# Changing a helical minibinder against a bacterial tetratricopeptide repeat protein

The target is a bacterial protein containing a tetratricopeptide repeat group 5 domain, and the sequence used here may be just one domain of it. The site is a largely helical surface, with hydrophobic and aromatic side chains interspersed with charged ones and a few contributions from loops.

Target sequence: MEWRVRMAAVWAEADRLEGAEFVRRVDELAAERPDDPLALFEQGGSRDSTGDEAGAERFYRAALAAGLPADERAQCVIQLASTVRNLGRPEESLELLREEFEGRPDSPYADAGVAFAALALVDLGRPVEAVAALLHALTPHLPRYHRSVPAYADALLER

The binder has 81 residues and meets this surface with two helices joined by a loop.

Starting binder: MSEEEEEEEEEEEEEEEAFIRNLKDLLEEILEEIKEKLKNLDDSDSSSRRPALKKIFLEAAEEVFEKVIEELEKEEKELEN

Folding the sequences together gives this model.
């Protein structure tokens, strides 16, 4: 708990720090817990937020390999998929999301998984599939259209 | 090309134009709802994980809709020319 509070404080200062200084402060805290999957995940996130996507990918994969708890694993997979897509690998991004979320429809992160998969689908030239999936995932979040939007999404896929 | 084939091709182009326009209009309307939701999340500023999760989802959805709307606008212009 104390370590997590200190890490959150570093993130609260992220906008005020130069990127290299922010990464260094995250790394100093992570070094207190070598091989901790949560620390590895934070090291990936700090690099991702400061434009080092290649470094972020390495740390996210190390965190997954070290064994993240289910909620943090889902978050890490979403961030890894986003990073991998930004590095020009949308097919791999889509596969990462499918592996995490297929079979887990009740995950609190399932809707975010759909949205990031839709981003990969757009990059792959499959925008109708992307929109249809997102319309279904968005329906519970809309103030209205709870019948018409899902019906339209289904009609899109039949074209 | 027979006259019948030309009429069928012209009708298919009109249907495609209507489809693109209708889809773009729907996405634009939903995009406005997404942006309003995101504005309200920022105004409520919370350290709760659930608001952060909804924000992550809505920001990704916003990006998808913006990209697809842009592509549909290009297709709409090409069909008009």
């Amino acid at each position: 708990m104390e370590w997590r509070v200190r890490m959150a404080a570093v993130w609260a200062e992220a906008d005020r720090l130069e990127g290299a200084e922010f990464v260094r402060r995250v790394d100093e805290l992570a070094a207190e817990r070598p091989d901790d999957p949560l620390a590895l995940f934070e090291q990936g996130g700090s690099r991702d937020s400061t434009g080092d996507e290649a470094g972020a990918e390495r740390f996210y994969r190390a965190a997954l390999a070290a064994g993240l708890p289910a909620d943090e694993r889902a978050q890490c997979v979403i961030q890894l998929a986003s990073t991998v897509r930004n590095l020009g690998r949308p097919e791999e991004s889509l596969e990462l999301l499918r592996e995490e979320f297929e079979g887990r429809p009740d995950s609190p992160y399932a809707d975010a998984g759909v949205a990031f998969a839709a981003l990969a689908l757009v990059d792959l030239g499959r925008p109708v599939e992307a929109v249809a999936a997102l319309l279904h995932a968005l329906t519970p979040h809309l103030p209205r259209y709870h019948r018409s939007v899902p019906a339209y999404a289904d009609a899109l896929l039949e074209r | 090309m027979s006259e019948e084939e030309e009429e069928e091709e012209e009708e298919e182009e009109e249907e495609e134009e209507a489809f693109i326009r209708n889809l773009k209009d729907l996405l634009e309307e939903i995009l406005e709802e997404i942006k309003e939701k995101l504005k309200n999340l920022d105004d409520s500023d919370s350290s709760s994980r659930r608001p952060a999760l909804k924000k992550i989802f809505l920001e990704a959805a916003e990006e998808v809709f913006e990209k697809v709307i842009e592509e549909l606008e290009k297709e709409e212009k090409e069909l008009e020319n």

All structures here, and all judgments of whether a change strengthens, weakens or preserves binding, are computed rather than measured. Each variant is built from the working design, the best so far, and compared with it.

## L23N, F57Y and V64G

On the binder's first helix, L23 lies against target Y152 and L156. On the second, F57 nestles among target D111, A112, A115, A137, L138 and H141, while V64 meets target A118, L119 and L134. For the L23N, F57Y and V64G variant, predicted affinity falls steeply.

The binder cannot be placed reliably. Asparagine and tyrosine bring polar groups into greasy surroundings, and glycine removes a side chain and weakens a helix, so any of them could be responsible.

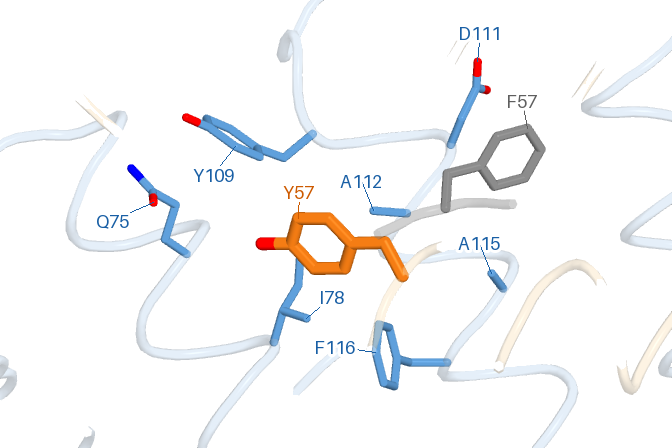
F57Y near target Y109, D111, A112, A115 and F116, with the old side chain gray, the new one orange and target residues blue. These views use one predicted model apiece and draw its polar contacts as dashes; a bond that most other predictions lack is treated as absent in the text.

## F57V and A61V

Binder F57 fills its pocket around target A112, A115 and L138, and A61, a turn along, touches target L134 and L138. The predicted outcome of F57V with A61V for engagement of the target is a loss.

V57 reaches only target A112, and V61 only L134. Binder I34 also loses target L138, although F19 and L26 gain contacts. Valine probably leaves much of the phenylalanine's pocket empty, but the change at 61 may contribute.

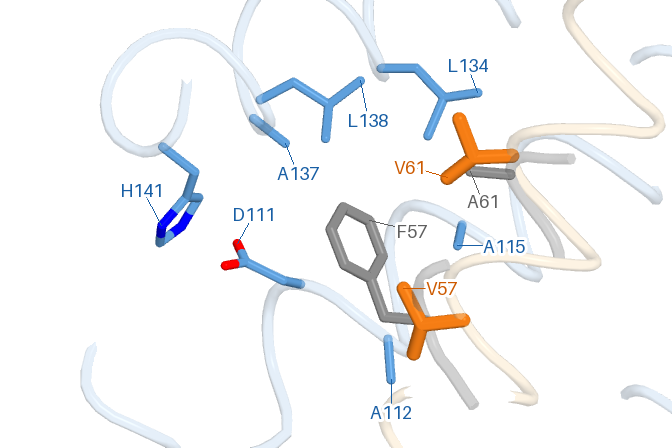
F57V and A61V with target A112, A115, L134, L138 and H141.

## V64L and K67F

Binder V64 sits among target A118, L119 and L134. K67 rests on target V122 and forms a salt bridge with D123, close to the like-charged R85. Judged against the working design, the V64L and K67F variant's modelled hold is much looser.

No dependable complex emerges. Leucine may be too long for a space that suits valine, while phenylalanine cannot make the salt bridge. Their effects cannot be separated.

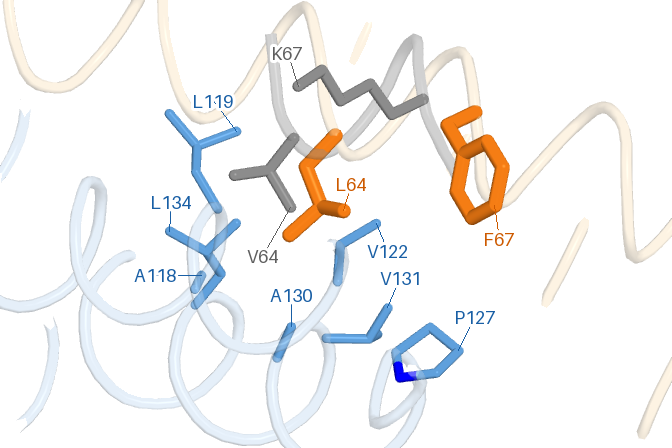
V64L and K67F with target A118, L119, V122, V131 and L134.

## F19E and V64W

Binder F19 leans on target L156 and R159, and V64 occupies the hollow by target A118, L119 and L134. Together, F19E and V64W are predicted to make the binder far less sticky toward the target.

The binding arrangement is again uncertain. Glutamate puts a charge beside a leucine, and tryptophan is much bulkier than valine. Smaller and larger residues at 64 have now both fared badly, suggesting a snug fit, though always alongside other changes.

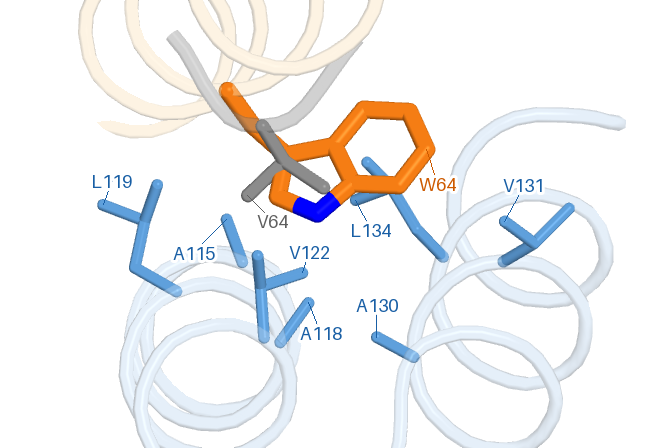
V64W with target A115, A118, L119, V122 and L134.

## L26Y and E59S

Binder L26, on the first helix, contacts target Y152, while E59, on the second, has no lasting partner. For the L26Y and E59S variant, predicted affinity rises, and it becomes the working design.

Y26 keeps target Y152 and also reaches L135. Binder I30 now meets L135 too, while E29 lies less closely against target Y145. S59 stays clear of the target. The larger ring plausibly covers more hydrophobic surface, though removing a charge from this very acidic binder could also help.

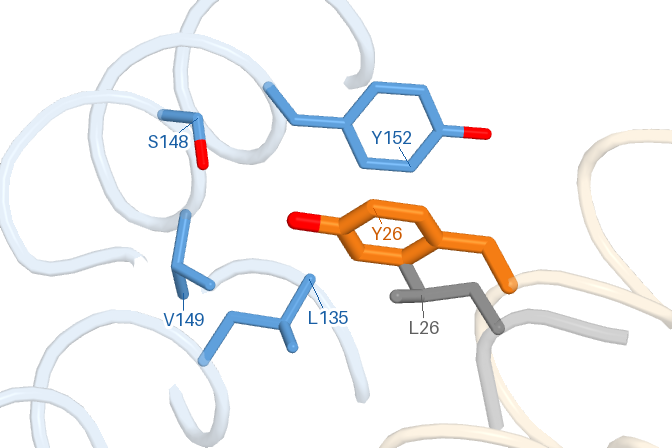
L26Y with target L135, S148, V149 and Y152.

## E16R, K37I and L53I

On the first helix, E16 forms a salt bridge with target R159, and K37 hydrogen-bonds to the backbone of target H141. On the second, L53 touches target P108 and Y109. The computed outcome of E16R, K37I and L53I for engagement is an improvement, and all three are carried forward.

R16 has no stable partner, I53 keeps the leucine's neighbours, and I37 settles against target L142. Binder E33 shifts from target P143 to Y145. The new hydrophobic contact at 37 is an attractive explanation, but no variant isolates it.

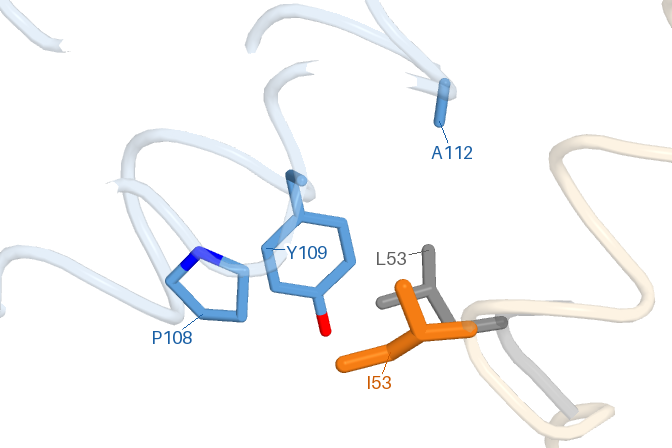
L53I with target P108, Y109 and A112.

## E3G and A60T

Binder E3 lies away from the interface, and A60 faces target A115 and F116. Judged against the working design, the E3G and A60T variant's predicted hold is neither firmer nor looser, so neither change is kept.

G3 remains out of contact, and T60 adds target L119. Elsewhere, binder E29 loses its hydrogen bond to target Y145, and K67 separates from target V122 and D123. Position 60 seems to have room for a small branched side chain.

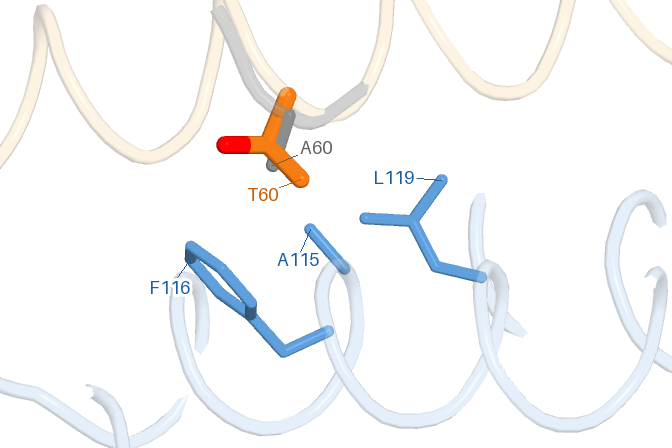
A60T with target A115, F116 and L119.

## E33F, F65M and E71Y

Binder E33 forms a salt bridge with target R144 and rests against Y145. F65 covers target L134, L135 and L138, and E71 grazes target V122 and P127. E33F, F65M and E71Y leave the modelled binder no more or less sticky, and the working design stands.

F33 spreads along the target loop from L142 to Y145, and Y71 rests on target P127, but M65 retains only L134. The added aromatic contacts may offset the lost salt bridge and the thinner coverage at 65.

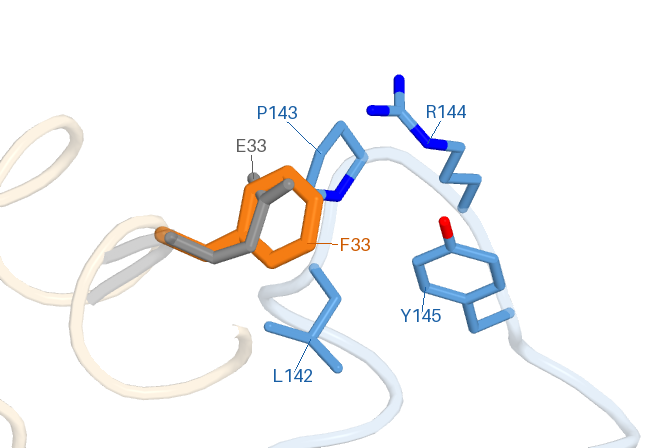
E33F with target L142, P143, R144 and Y145.

## N22D and I30M

On the first helix, N22 brushes target Y152 and I30 contacts target L135. For the N22D and I30M variant, predicted affinity stays level, and the changes are set aside.

D22 remains peripheral, while M30 extends to target V149. Binder F65 gains target V131, but E29, I56 and A60 give up contacts with target Y145, F116 and A115, respectively. The interface appears to redistribute its contacts without net benefit.

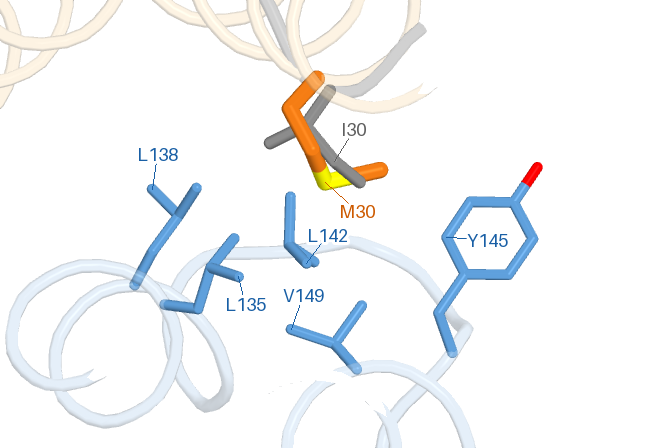
I30M with target L135, L138, L142, Y145 and V149.

## E9Q and R49K

Binder E9 has no consistent partner. R49, in the connecting loop, lies against target W11 and forms a salt bridge with target E42. The computed outcome of E9Q with R49K for engagement is essentially no change, and neither is retained.

Q9 stays out of contact, and K49 only skims target E72. Since the arginine's interactions disappear without an evident cost, they probably contribute little.

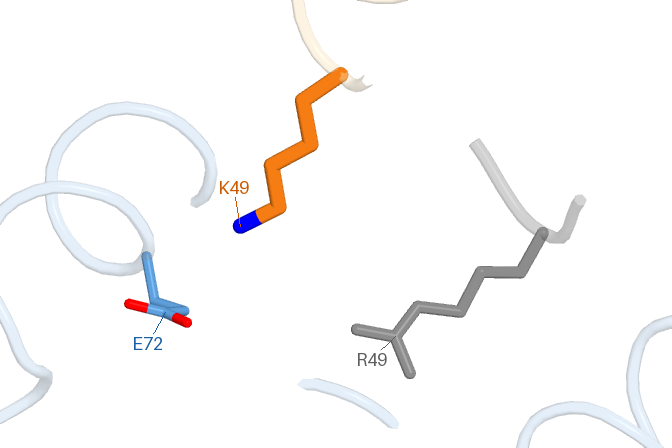
R49K near target E72, with the old binder overlaid on the new pose.

## R49K and R50K

Next to binder R49 and its partners, target W11 and E42, R50 lightly touches target F41 and Q75. Judged against the working design, the R49K and R50K variant's expected hold is about as firm, so the arginines stay.

Neither lysine makes a persistent contact. This supports the inference that the loop does little anchoring, although both changes preserve its positive charge.

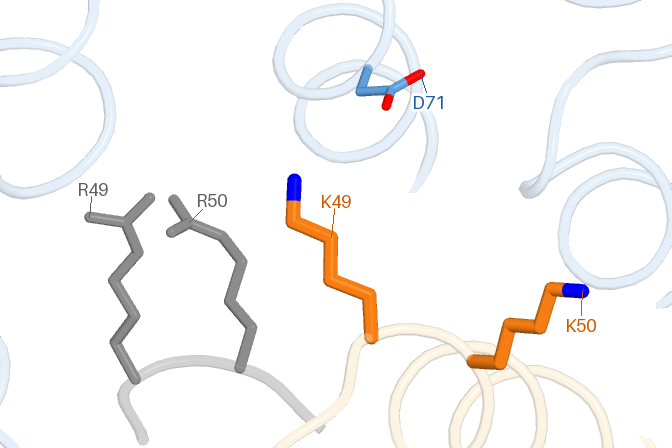
R49K and R50K near target D71, with the old binder overlaid on the new pose.

## F57Y, F65Y and K67R

Binder F57 fills its pocket, which now includes target L134. F65 covers target L134, L135 and L138, and K67 pairs with target D123. F57Y, F65Y and K67R are predicted to render the binder much less sticky.

Y57 hydrogen-bonds to the backbone of target A137 and L138, Y65 does so to L135, and R67 keeps the lysine's contacts. The contacts alone do not explain the decline. One possibility is that burying the hydroxyl groups costs more in lost hydration than their new bonds repay.

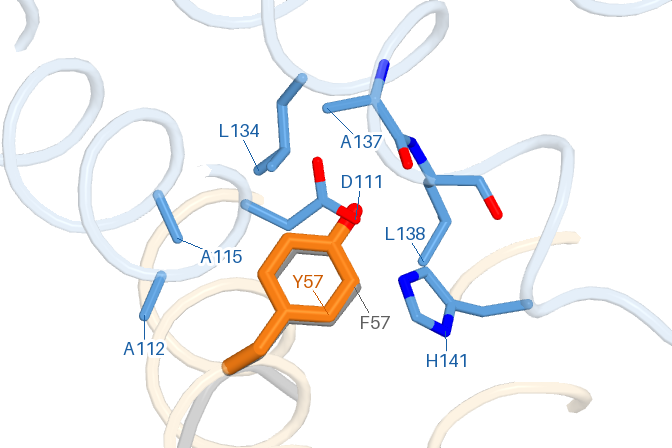
F57Y with target D111, A112, A115, L134, A137, L138 and H141.

## F57Y, E63D and E71H

Along the second helix, F57 occupies the pocket, E63 touches target L119, and E71 skirts target V122 and P127. For the F57Y, E63D and E71H variant, predicted affinity falls sharply.

Y57 keeps its neighbours and again bonds to the backbone of target A137 and L138. D63 retains target L119, H71 meets target P127, and binder K67 loses its salt bridge. That bridge also vanished with E3G and A60T at no clear cost, so suspicion falls mainly on the recurring tyrosine.

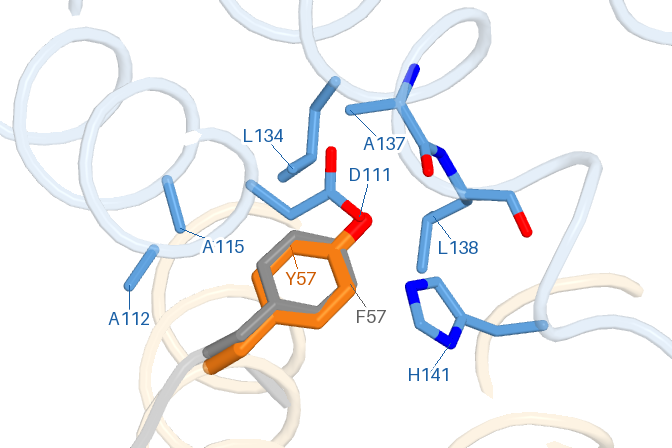
F57Y among target A112, A115, A137, L138 and H141.

## E33M and K54R

Binder E33 engages target R144 and Y145, while K54 lies against target H141. The modelled outcome of E33M with K54R for engagement is no appreciable change, and the working design remains.

M33 runs along target L142 to Y145, and R54 adds hydrogen bonds to H141, including its backbone. Binder I56 loses target F116, and K67 loses target D123. The new interactions may merely replace the old ones.

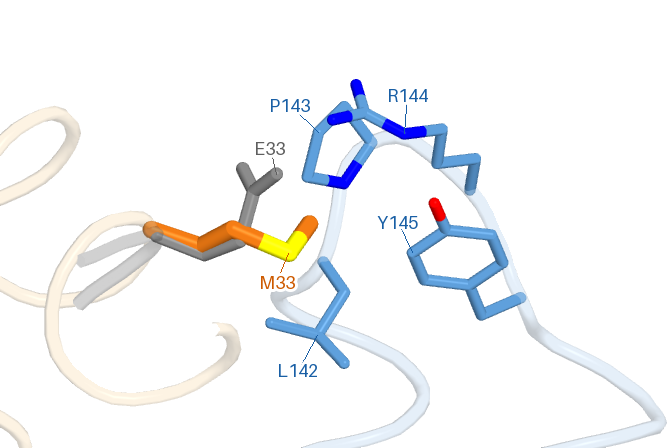
E33M with target L142, P143, R144 and Y145.

## E29D and I56R

Binder E29 hydrogen-bonds to target Y145, and I56 touches target F116. Judged against the working design, the E29D and I56R variant's predicted hold is much the same, and it is not adopted.

The shorter D29 loses contact, while R56 hydrogen-bonds to target Q79. Binder S48 and R49 find target D15 and A14, respectively, as I53 slips from target P108 and F57 from target L134. Both changed positions probably lie at the rim, where side chains can find other partners or face water.

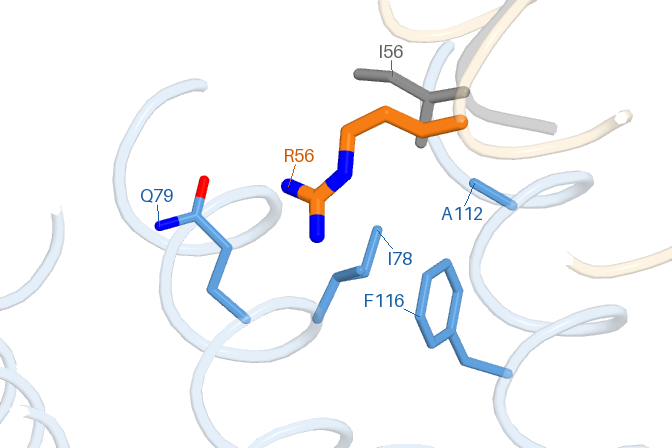
I56R with target I78, Q79, A112 and F116.

## N22D and A60V

Binder N22 makes glancing contact with target Y152, and A60 faces target A115 and F116. N22D and A60V leave the binder's computed stickiness about where it was, so neither is carried forward.

D22 stays marginal. V60 reaches target L119, as threonine did, while binder I56 loses target F116 and K67 loses target D123. Modest extra bulk at 60 again seems tolerated without bringing a net gain.

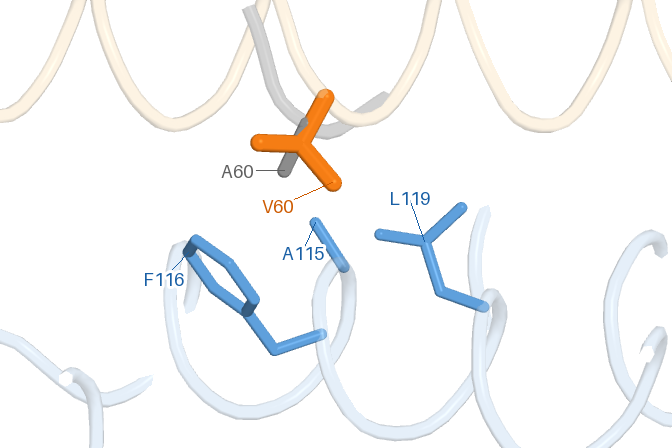
A60V with target A115, F116 and L119.

## Y26F, A61Q and K67S

Binder Y26 spans target L135 and Y152, A61 sits against target L134, and K67 meets target V122 and D123. For the Y26F, A61Q and K67S variant, predicted affinity drops a long way.

No trustworthy placement is found. A long polar glutamine could crowd the hydrophobic space at 61, consistent with the earlier loss involving valine there. The missing hydroxyl at 26 and shortened side chain at 67 cannot be excluded.

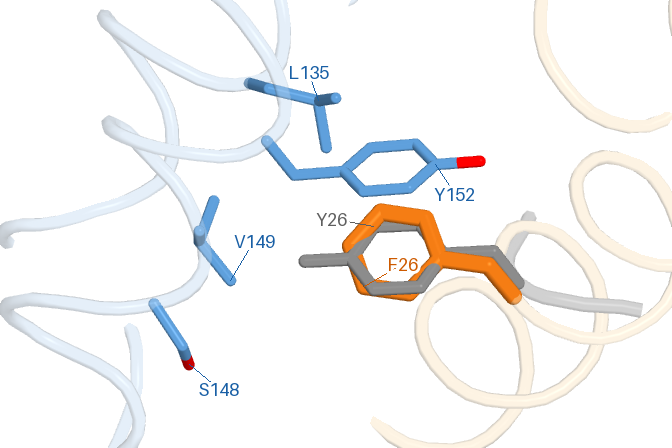
Y26F with target L135, S148, V149 and Y152.

## K54Y, F57Y and E63W

Binder K54 touches target H141, F57 fills the adjoining pocket, and E63 rests on target L119. The predicted outcome of K54Y, F57Y and E63W for engagement is a large loss.

The model offers no reliable complex to inspect. New rings at 54 and 63 may crowd the interface, but every variant containing F57Y has fared far worse, whatever accompanies it.

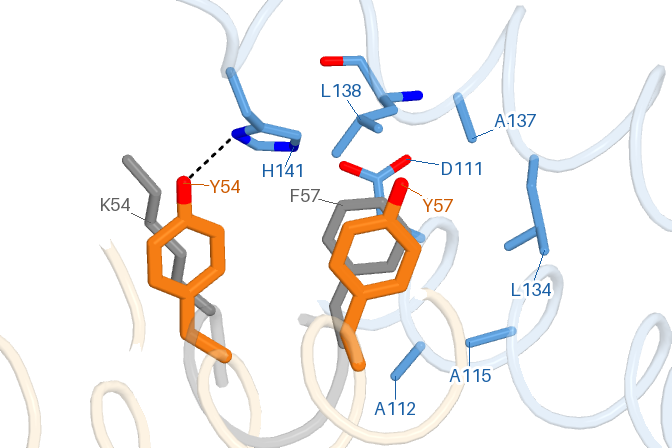
F57Y and K54Y with target D111, A115, A137, L138 and H141.

## L23M and E33Q

Binder L23 contacts target Y152 and L156, and E33 engages target R144 and Y145. Judged against the working design, the L23M and E33Q variant's modelled hold is neither firmer nor looser, and it is set aside.

M23 keeps target L156 and trades Y152 for V131, while Q33 only brushes target L142 and P143. Binder Y26 loses target L135, and I56 loses target F116. Methionine apparently preserves enough hydrophobic character at 23, and the salt bridge at 33 again looks dispensable.

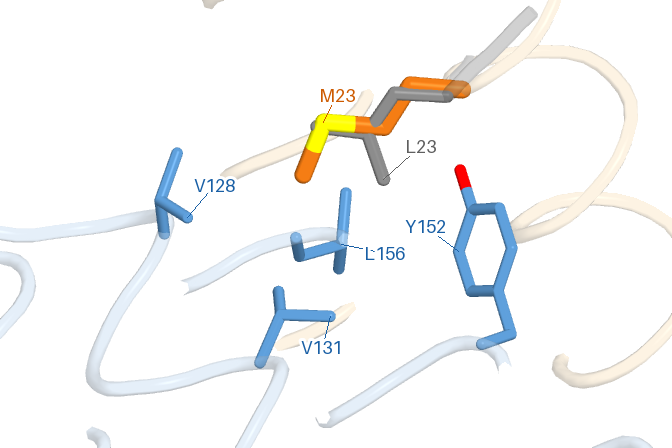
L23M with target V128, V131, Y152 and L156.

## The resulting design

The best design carries E16R, L26Y, K37I, L53I and E59S. It is predicted to bind far better than the starting binder, and its interface is modelled with confidence.

Final binder: MSEEEEEEEEEEEEEREAFIRNLKDYLEEILEEIKEILKNLDDSDSSSRRPAIKKIFLSAAEEVFEKVIEELEKEEKELEN

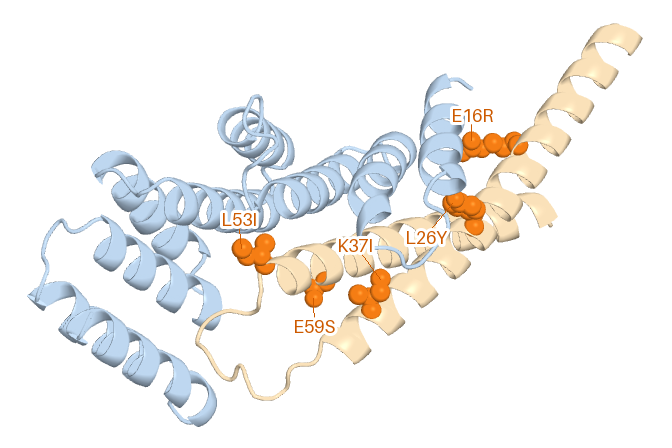
The whole final complex, with the target pale blue, the binder pale orange and side chains that differ from the start as orange spheres.

## What this target wants from a binder

The predictions favor a continuous hydrophobic face across both helices. On the second, they favor phenylalanine at 57 for the pocket around target A112, A115, L138 and H141, a small alanine at 61 against target L134, and valine at 64 beside target A118 and L119. Binder F65 and V68 extend this face toward target L135 and V131.

On the first helix, the favored pattern places F19 and a hydrophobic residue at 23 against target L156, with L27, I30 and I34 covering target V131, L135 and L138. Tyrosine at 26, spanning target L135 and Y152, and isoleucine at 37, against target L142, belong to the variants predicted to improve, though each arrived with other changes.

Binder positions 22, 29, 33, 49, 50, 54 and 56 accept at least some substitutions, and 60 accommodates alanine, threonine or valine. Salt bridges at the rim appear optional, although every variant replacing K67 fared badly, so lysine remains the cautious choice there. The predictions argue against tyrosine or a small residue at 57, added bulk at 61, resizing 64, and polar residues at 19 or 23. These warnings all come from combined changes, and the one against tyrosine at 57 has the most repeated support.